# Mutational analysis of a nanobody against a DUF4258 protein

The target was a DUF4258 domain-containing protein from Clostridia, and the sequence used may represent one domain of it.

Target sequence: MKLRFTAHAEKQLIERKLDKKLVGETVCNPERIIPQGQDVLIYQKVYKETGKEYLLRVAVKLSGDSHVVLTAYKTSKIKKYGGDKS

Starting nanobody: QVQLVESGGGLVQTGDSLRLSCAASGRTQVLLIMGWFRQAPGKERELVAAINIRDGSTYYADFAKGRFTISRDNAKNMLYLRMSSLKPEDTAVYYCAASSYNTKTLGLRGVDYWGQGTQVTVSS

Folding the sequences together gives this model.
């Protein structure tokens, strides 16, 4: 798997203080993948910070064999995007 | 949306081998696990085997170990179940199943997409 970041994504990761390695890990080993529109996939994984759980959501476009990261964000609304399938 | 279509079922004799196929189409990039379930008349649907799409690891129900092999062709989006040493108790409708959740195995609650099933009948 080949992973690339757009210039916009690079800026957003800095502005949102998101760990680029954690974003890469989420794309490589997601807990779930959700379609969004026609050509975007949301790769997501739960992680803990200071005893609280957060969902990292990474928007990816597939281009050939490349996974192109378009943007990423954290949310505490885990059930909204993963439901209660645990 | 994902569509799953099974094929390869039929009537065979005890001891025969049979290979089931499942063609996946649509937005298959969301899939993280695929598997086979079966349902005999009057019984609940049960897992036969599952395969993790990303790392290729497999899980088999006890009755399938040593007799059944799950495999996948990533390029063709095809899932296979090779069944050997078939017995009358293997008679069932076999279903292709898939999930967008990354789990070690595939439970009924975790299945997002089902095929319509293919009948396998094993005669004495």
């Amino acid at each position: 798997m080949k992973l690339r970041f757009t210039a916009h994504a690079e800026k957003q990761l800095i502005e949102r203080k998101l760990d680029k390695k954690l974003v890469g890990e989420t794309v490589c080993n997601p807990e779930r993948i959700i379609p969004q529109g026609q050509d975007v996939l949301i790769y997501q994984k739960v992680y803990k910070e200071t005893g609280k759980e957060y969902l990292l959501r990474v928007a990816v476009k597939l281009s050939g064999d490349s996974h192109v990261v378009l943007t990423a964000y954290k949310t505490s609304k885990i059930k909204k995007y993963g439901g209660d399938k645990s | 949306q994902v569509q799953l279509v099974e094929s390869g079922g039929g009537l065979v004799q005890t001891g025969d081998s049979l290979r089931l196929s499942c063609a996946a189409s649509g937005r298959t990039q969301v899939l993280l696990i695929m598997g086979w379930f079966r349902q005999a008349p009057g019984k609940e649907r049960e897992l036969v085997a599952a395969i993790n799409i990303r790392d290729g690891s497999t899980y088999y129900a006890d009755f399938a170990k040593g007799r059944f092999t799950i495999s996948r062709d990533n390029a063709k989006n095809m899932l296979y179940l090779r069944m050997s040493s078939l017995k009358p108790e293997d008679t069932a409708v076999y279903y292709c199943a898939a999930s967008s959740y990354n789990t070690k195995t595939l439970g009924l609650r975790g299945v997002d997409y089902w095929g319509q099933g293919t009948q396998v009948t094993v005669s004495s």

The site centered on a target strand comprising E31, R32 and I33. Around it lay a helix end and loop (target V27 to P30), nonpolar side chains (target P35, L41 and L62), a turn (target G37 to D39) and the C-terminal tail (target G82 to S86). The nanobody met this surface with all three of its binding loops, CDR1, CDR2 and CDR3.

All structures were computed, and every binding outcome was a prediction drawn from a modeled interface rather than a measurement. Each variant was compared with the parent sequence, meaning the best design up to that point. Target residues are labeled as such, and all others belong to the binder.

1. The mutation V30I enlarged a CDR1 valine that rested against target I33 and P35. Predicted binding remained comparable, and the parent sequence was kept. Isoleucine touched the same two residues, while neighboring Q29 lost contact with target L41. The extra carbon apparently fitted but found no new partner.

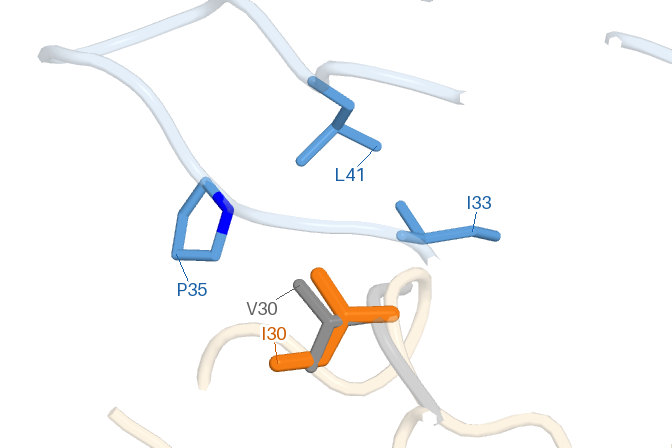
V30I beside target I33, P35 and L41, with the old side chain in gray, the new one in orange and target residues in blue. Here and below, any dashes link polar atoms that lie close in one sampled model; some don't hold up in repeat predictions, and the text doesn't count them.

2. In CDR3, Y101W replaced a tyrosine that lay against target R32 and K85 and hydrogen-bonded to target R32 and the backbone of target G82. Taken on its own, the mutation appeared binding-neutral in the model and was not adopted. Tryptophan lost both hydrogen bonds but covered target R32 and G82 through K85, and N102 gained a bond to target N29. Broader packing may have offset the lost polar contacts.

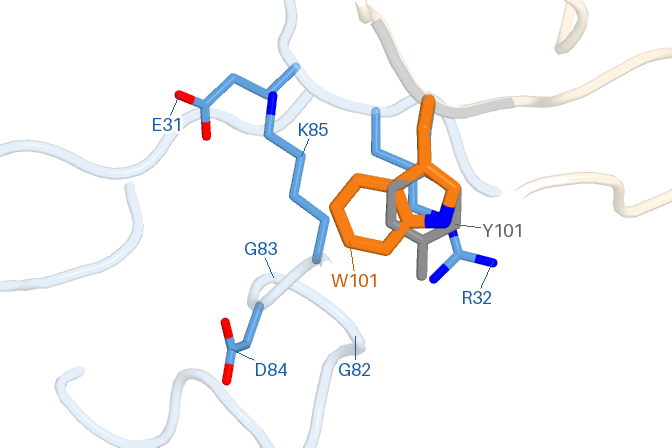
Y101W with target E31, R32 and G82 through K85.

3. This variant combined R27Q, R54F and S100V, one in each loop. R27 had hydrogen-bonded to the backbone of target G37 and V40, R54 to that of target V27 and C28, and S100 to target R32 and the backbone of target I33. The binder was expected to bind far less tightly and was discarded. It could not be placed reliably on the target. Altering three hydrogen-bonding side chains was a plausible cause, although their effects could not be separated.

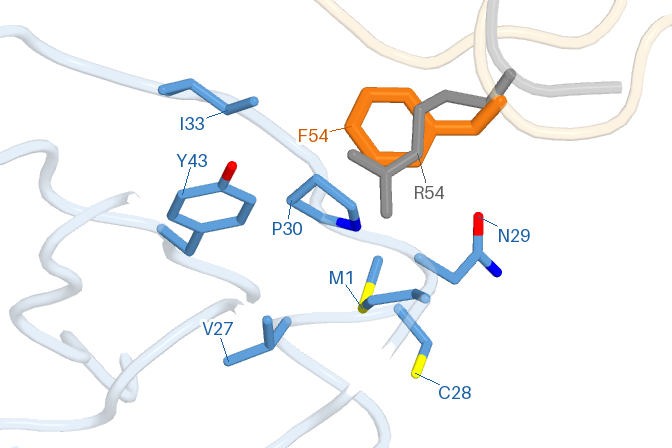
R54F near target V27 through P30, I33 and Y43.

4. G110V added a side chain to a CDR3 glycine that only grazed target K85. Following this mutation, the binder was predicted to bind more strongly, and it became the parent sequence. Valine packed against target K85, although Q29 lost contact with target L41. Lysine carries its charge at the end of a hydrocarbon chain, which probably offered valine a useful nonpolar surface.

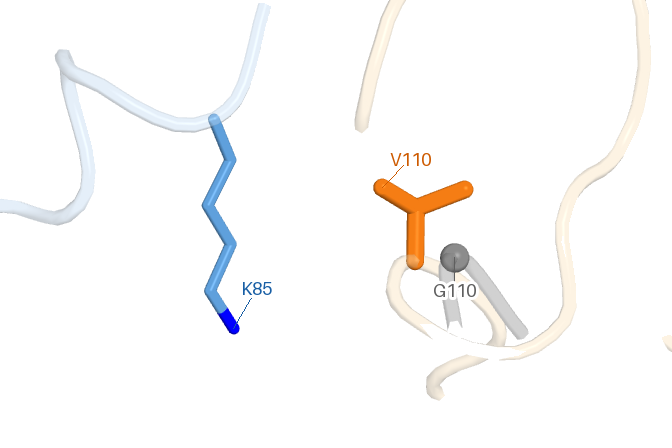
G110V beside target K85.

5. R54F, Y101F and R109F introduced three phenylalanines. R54 had hydrogen-bonded to the backbone of target V27 and C28, Y101 to target R32, and R109, in CDR3, to the backbone of target K85. Relative to the parent sequence, the variant showed a large loss of predicted affinity and was set aside. No dependable binding arrangement emerged. Phenylalanine side chains cannot make these bonds, which may explain the result, though the bond from position 101 had been dispensable in variant 2.

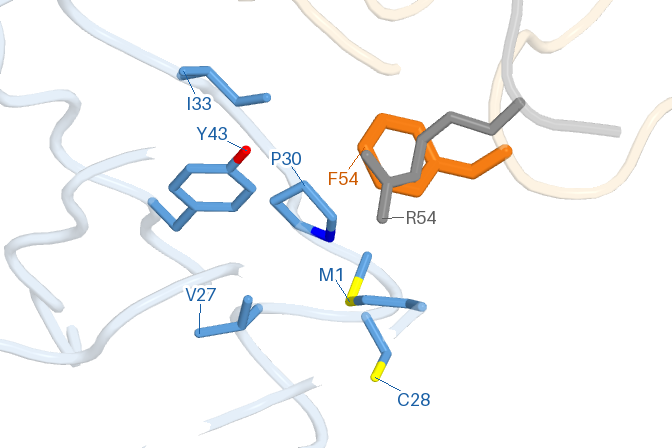
R54F with target V27, C28, P30 and I33.

6. S100T and N102R altered the CDR3 segment paired with the target strand, where the backbones of S100 and N102 bonded to those of target I33 and E31. S100 also bonded to target R32, and N102 to the backbone of target P30. Computed binding improved, and both mutations were carried forward. The existing bonds survived, and R102 added bonds to target N29 and, through its backbone, target S86. These may have outweighed its proximity to the like charge of target K45, while threonine, which favors extended backbones, may have steadied the pairing.

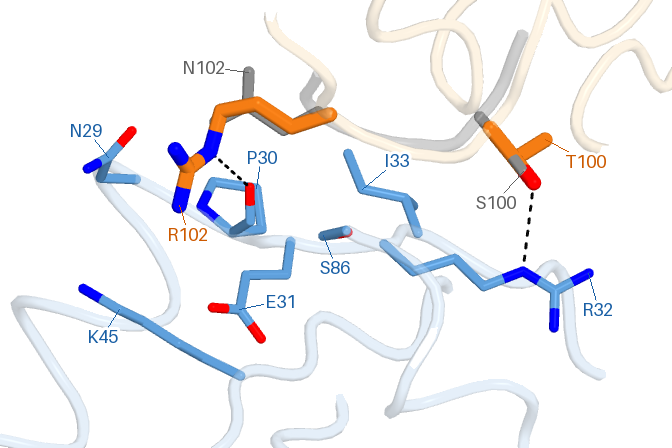
S100T and N102R with target N29 through I33, K45 and S86.

7. L32Y replaced a CDR1 leucine seated against target P30, R32 and I33. By itself, this mutation appeared to disfavor binding strongly in the model and was rejected. Tyrosine made no lasting target contact, T100 lost its backbone bond to target I33, and R54 lost contact with target C28 and P30. New interactions, including a salt bridge from D112 to target R32, did not compensate. The ring was probably too large for the site and shifted the surrounding loops.

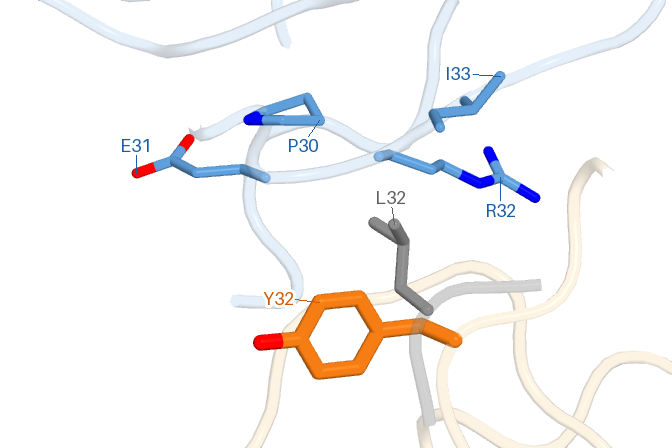
L32Y beside target P30 through I33.

8. R54Y was paired with Y101H. R54 had bonded to the backbone of target V27 and C28, while Y101 had contacted target R32, G82 and K85. With these mutations, the binder was expected to bind far less tightly, so neither was kept. Y54 lay against target P30 and I33 without the backbone bonds, and H101 retained the bond to target R32 but lost target G82. Arginine suits the exposed carbonyl oxygens at a helix end, so its removal was a likely contributor, though the smaller ring at 101 may also have mattered.

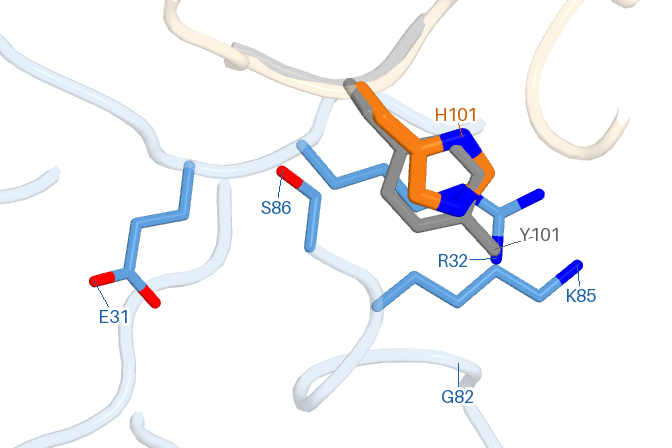
Y101H among target R32, G82, K85 and S86.

9. Q29I changed a CDR1 glutamine that touched target L62, and G107S changed a CDR3 glycine with no persistent target contact. The resulting binder was predicted to bind more strongly and became the parent sequence. I29 reached both target L41 and L62, whereas S107 still had no regular partner. R27 gained contact with target L41 and a bond to the backbone of target Q38, and R109 bonded to the backbone of target K85. A better nonpolar match to the two leucines was plausible, but an indirect effect of S107 could not be excluded.

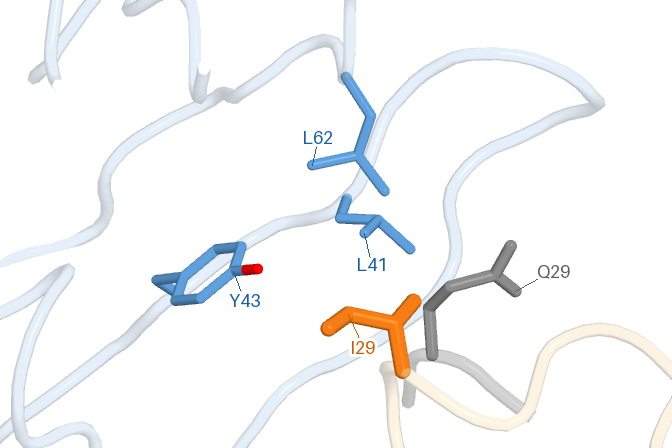
Q29I with target L41, Y43 and L62.

10. R27T, I29V and L32P all fell in CDR1. R27 had bonded to the backbone of target G37, Q38 and V40, I29 had touched target L41 and L62, and L32 had covered target P30, R32 and I33. Compared with the parent sequence, the variant lost predicted affinity and was dropped. T27 made no sustained contact, V29 kept only target L62, and P32 kept only target I33. The shorter side chains presumably left too much of the site uncovered, despite new packing by L31 and T100.

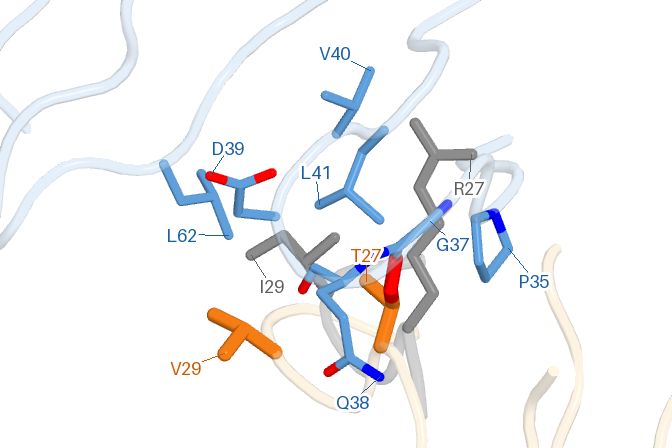
R27T and I29V near target P35, G37 through L41 and L62, with the old binder laid onto the new pose.

11. R27Y, R54G and Y101D replaced two arginines bonded to the target backbone, around the turn and at the helix end, and the tyrosine lying against target R32, G82 and K85. Predicted binding deteriorated sharply, and the parent sequence stood. The model gave no trustworthy placement from which to read contacts. Removing both arginines and an aromatic surface probably weakened several parts of the interface at once.

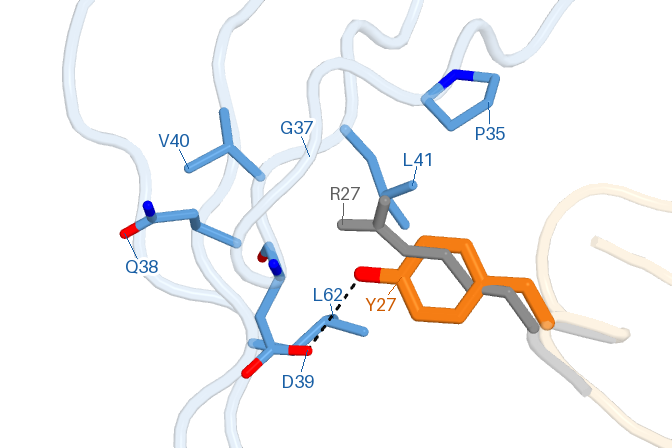
R27Y near target P35, G37 through L41 and L62.

12. V30I was tried again, now with I33T in CDR1 and T103V in CDR3. V30 had touched target I33, the binder's own I33 had no regular target contact, and T103 only brushed target K85 and S86. Taken together, the mutations appeared to favor binding in the model, and all were retained. I30 contacted target I33 and P35, and L32 gained target E31, but T33 and V103 added no contacts, and I29, R102 and R109 each lost one. The contacts did not clearly explain the gain, particularly as V30I alone had been neutral in an earlier background.

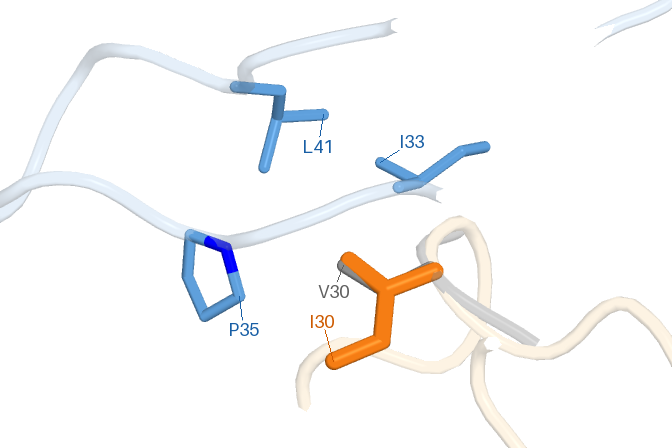
V30I with target I33, P35 and L41.

13. I29L and Y101R replaced the isoleucine touching target L62 and the tyrosine against target R32, G82 and K85. The binder was expected to bind far less tightly and was not retained. L29 preserved its contact. R101 bonded to the backbone of target G82 and D84 but placed a positive charge near target R32, while V110 lost target K85 and R102 lost its bond to target S86. Charge repulsion and disturbed contacts with the tail were likely causes, although I29L was not tested separately.

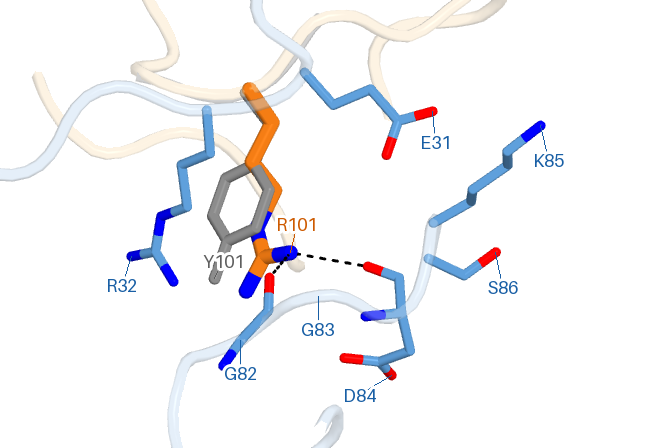
Y101R beside target E31, R32 and G82 through S86.

14. I30L was combined with the reversion T100S. I30 had rested on target I33 and P35, and T100 had bonded to target R32 and the backbone of target I33. Following these mutations, the binder was predicted to bind more weakly, and the parent sequence was kept. L30 held the same partners, but S100 lacked the bond to target R32 and R27 lost its bond to target Q38. Serine had bonded to target R32 in the starting design, so it may simply have done so less dependably than threonine. The altered shape at position 30 could also have contributed.

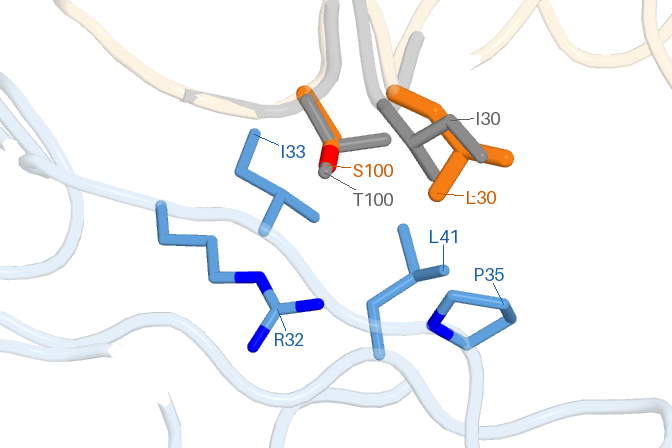
I30L and T100S with target R32, I33, P35 and L41.

15. R27V and L32Y replaced the arginine bonded around the target turn and the leucine covering target P30 through I33. Against the parent sequence, the variant showed a large loss of computed affinity and was rejected. V27 only skimmed target L41, Y32 scarcely reached target N29 and P30, and R54 lost its hold on target V27, C28 and P30. The resemblance to variant 7 suggested that tyrosine had again displaced CDR2, leaving the separate cost of R27V uncertain.

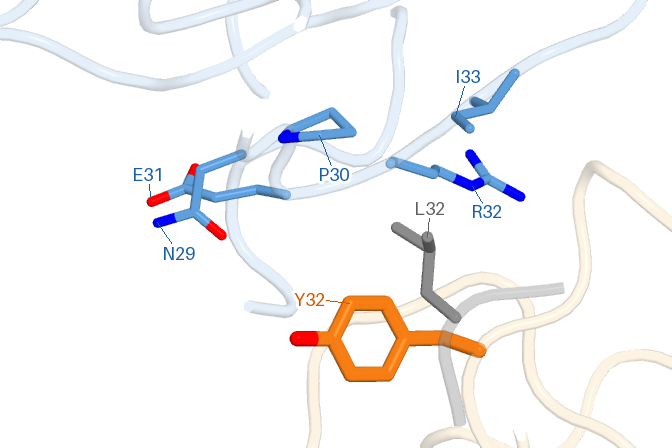
L32Y with target N29 through I33.

16. T100I substituted a nonpolar, similarly branched residue for the threonine bonded to target R32 and the backbone of target I33. Modeled binding deteriorated greatly, and threonine was kept. Isoleucine made neither bond and only glancing contact with target E31 through I33, while R27 lost its bonds to target G37 and Q38. Branching was evidently insufficient, and the position seemed to need a small side chain with a hydroxyl group.

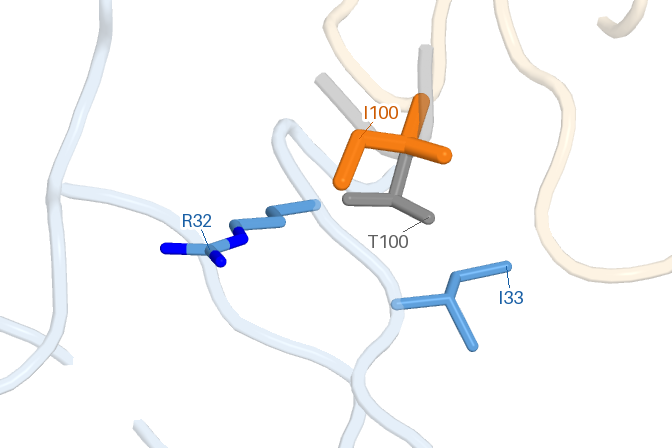
T100I beside target R32 and I33.

17. T100Y exchanged the same threonine, with its bonds to target R32 and I33, for an aromatic residue bearing a hydroxyl. On its own, the mutation was predicted to disfavor binding strongly and was discarded. Tyrosine leaned on target R32 but formed neither bond, Y101 lost target G82, and R102 lost its bonds to target N29 and S86. The ring probably held the hydroxyl too far out and kept the two backbones apart.

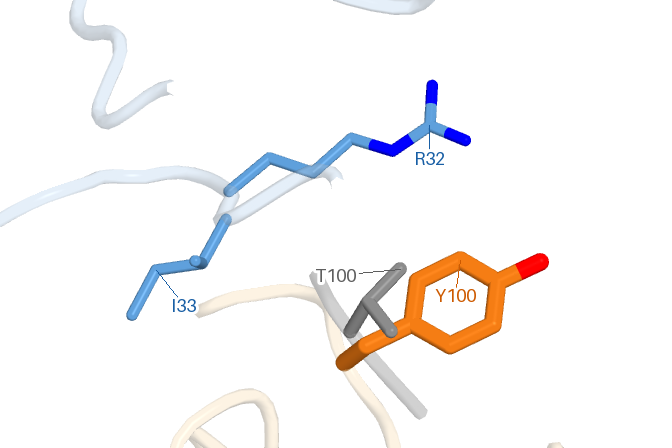
T100Y beside target R32 and I33.

18. L32E and R109L changed the leucine lying across target P30 through I33 and an arginine that by then had no stable target contact. The binder was expected to bind far less tightly, and the parent sequence remained. No reliable bound structure was obtained. The cost of burying a carboxylate where leucine had packed, close to target E31, was a reasonable explanation, but a contribution from R109L remained possible.

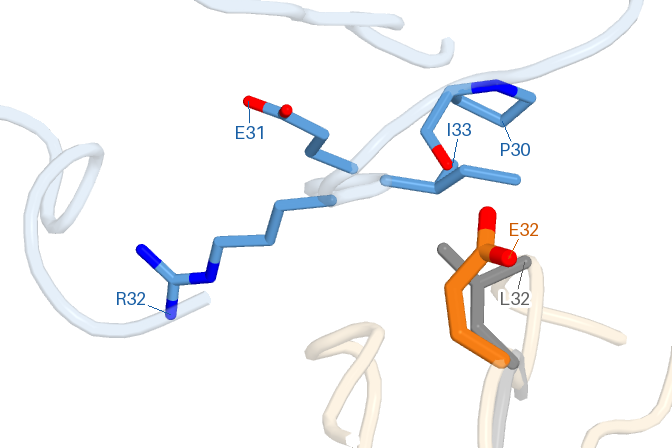
L32E near target P30 through I33, with the variant laid onto the earlier design's pose.

The best design overall was variant 12, which carried Q29I, V30I, I33T, S100T, N102R, T103V, G107S and G110V. It was predicted to bind far more strongly than the starting nanobody, and its interface was modeled with confidence.

Final sequence: QVQLVESGGGLVQTGDSLRLSCAASGRTIILLTMGWFRQAPGKERELVAAINIRDGSTYYADFAKGRFTISRDNAKNMLYLRMSSLKPEDTAVYYCAASTYRVKTLSLRVVDYWGQGTQVTVSS

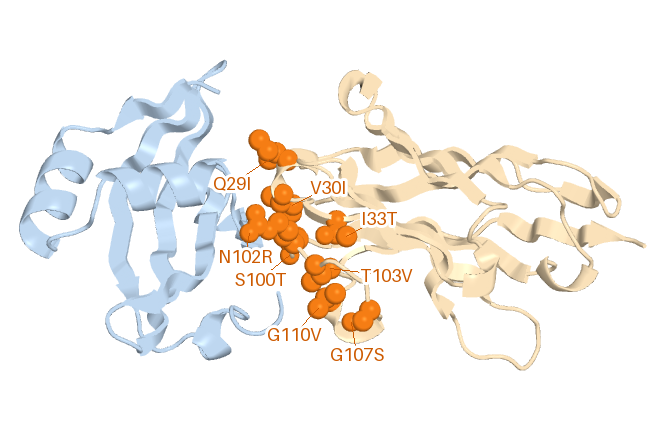
The final complex, with the target in pale blue, the binder in pale orange and the side chains that differ from the start as orange spheres.

The predictions favored a binder whose CDR3 paired with the target strand, through backbone bonds from positions 100 and 102 to target I33 and E31. Position 100 called for a small hydroxyl-bearing residue able to reach target R32, and threonine there did best, together with arginine at 102. Tyrosine or tryptophan suited position 101, between target R32 and the tail. Valine at 110, against target K85, gave the only gain traceable to a single mutation.

In CDR1, the predictions favored aliphatic packing, with leucine at 32 over target P30 through I33 and, on the evidence of combined mutations, isoleucines at 29 and 30 facing target L62, I33 and P35. Arginines at 27 and 54 bonded to the target backbone at the turn and the helix end. Every variant lacking either fared worse, although each also carried other mutations. The clearest changes to avoid were tyrosine at 32 and a large or nonpolar side chain at 100. Less directly, the predictions also argued against proline or glutamate at 32 and a charged residue at 101.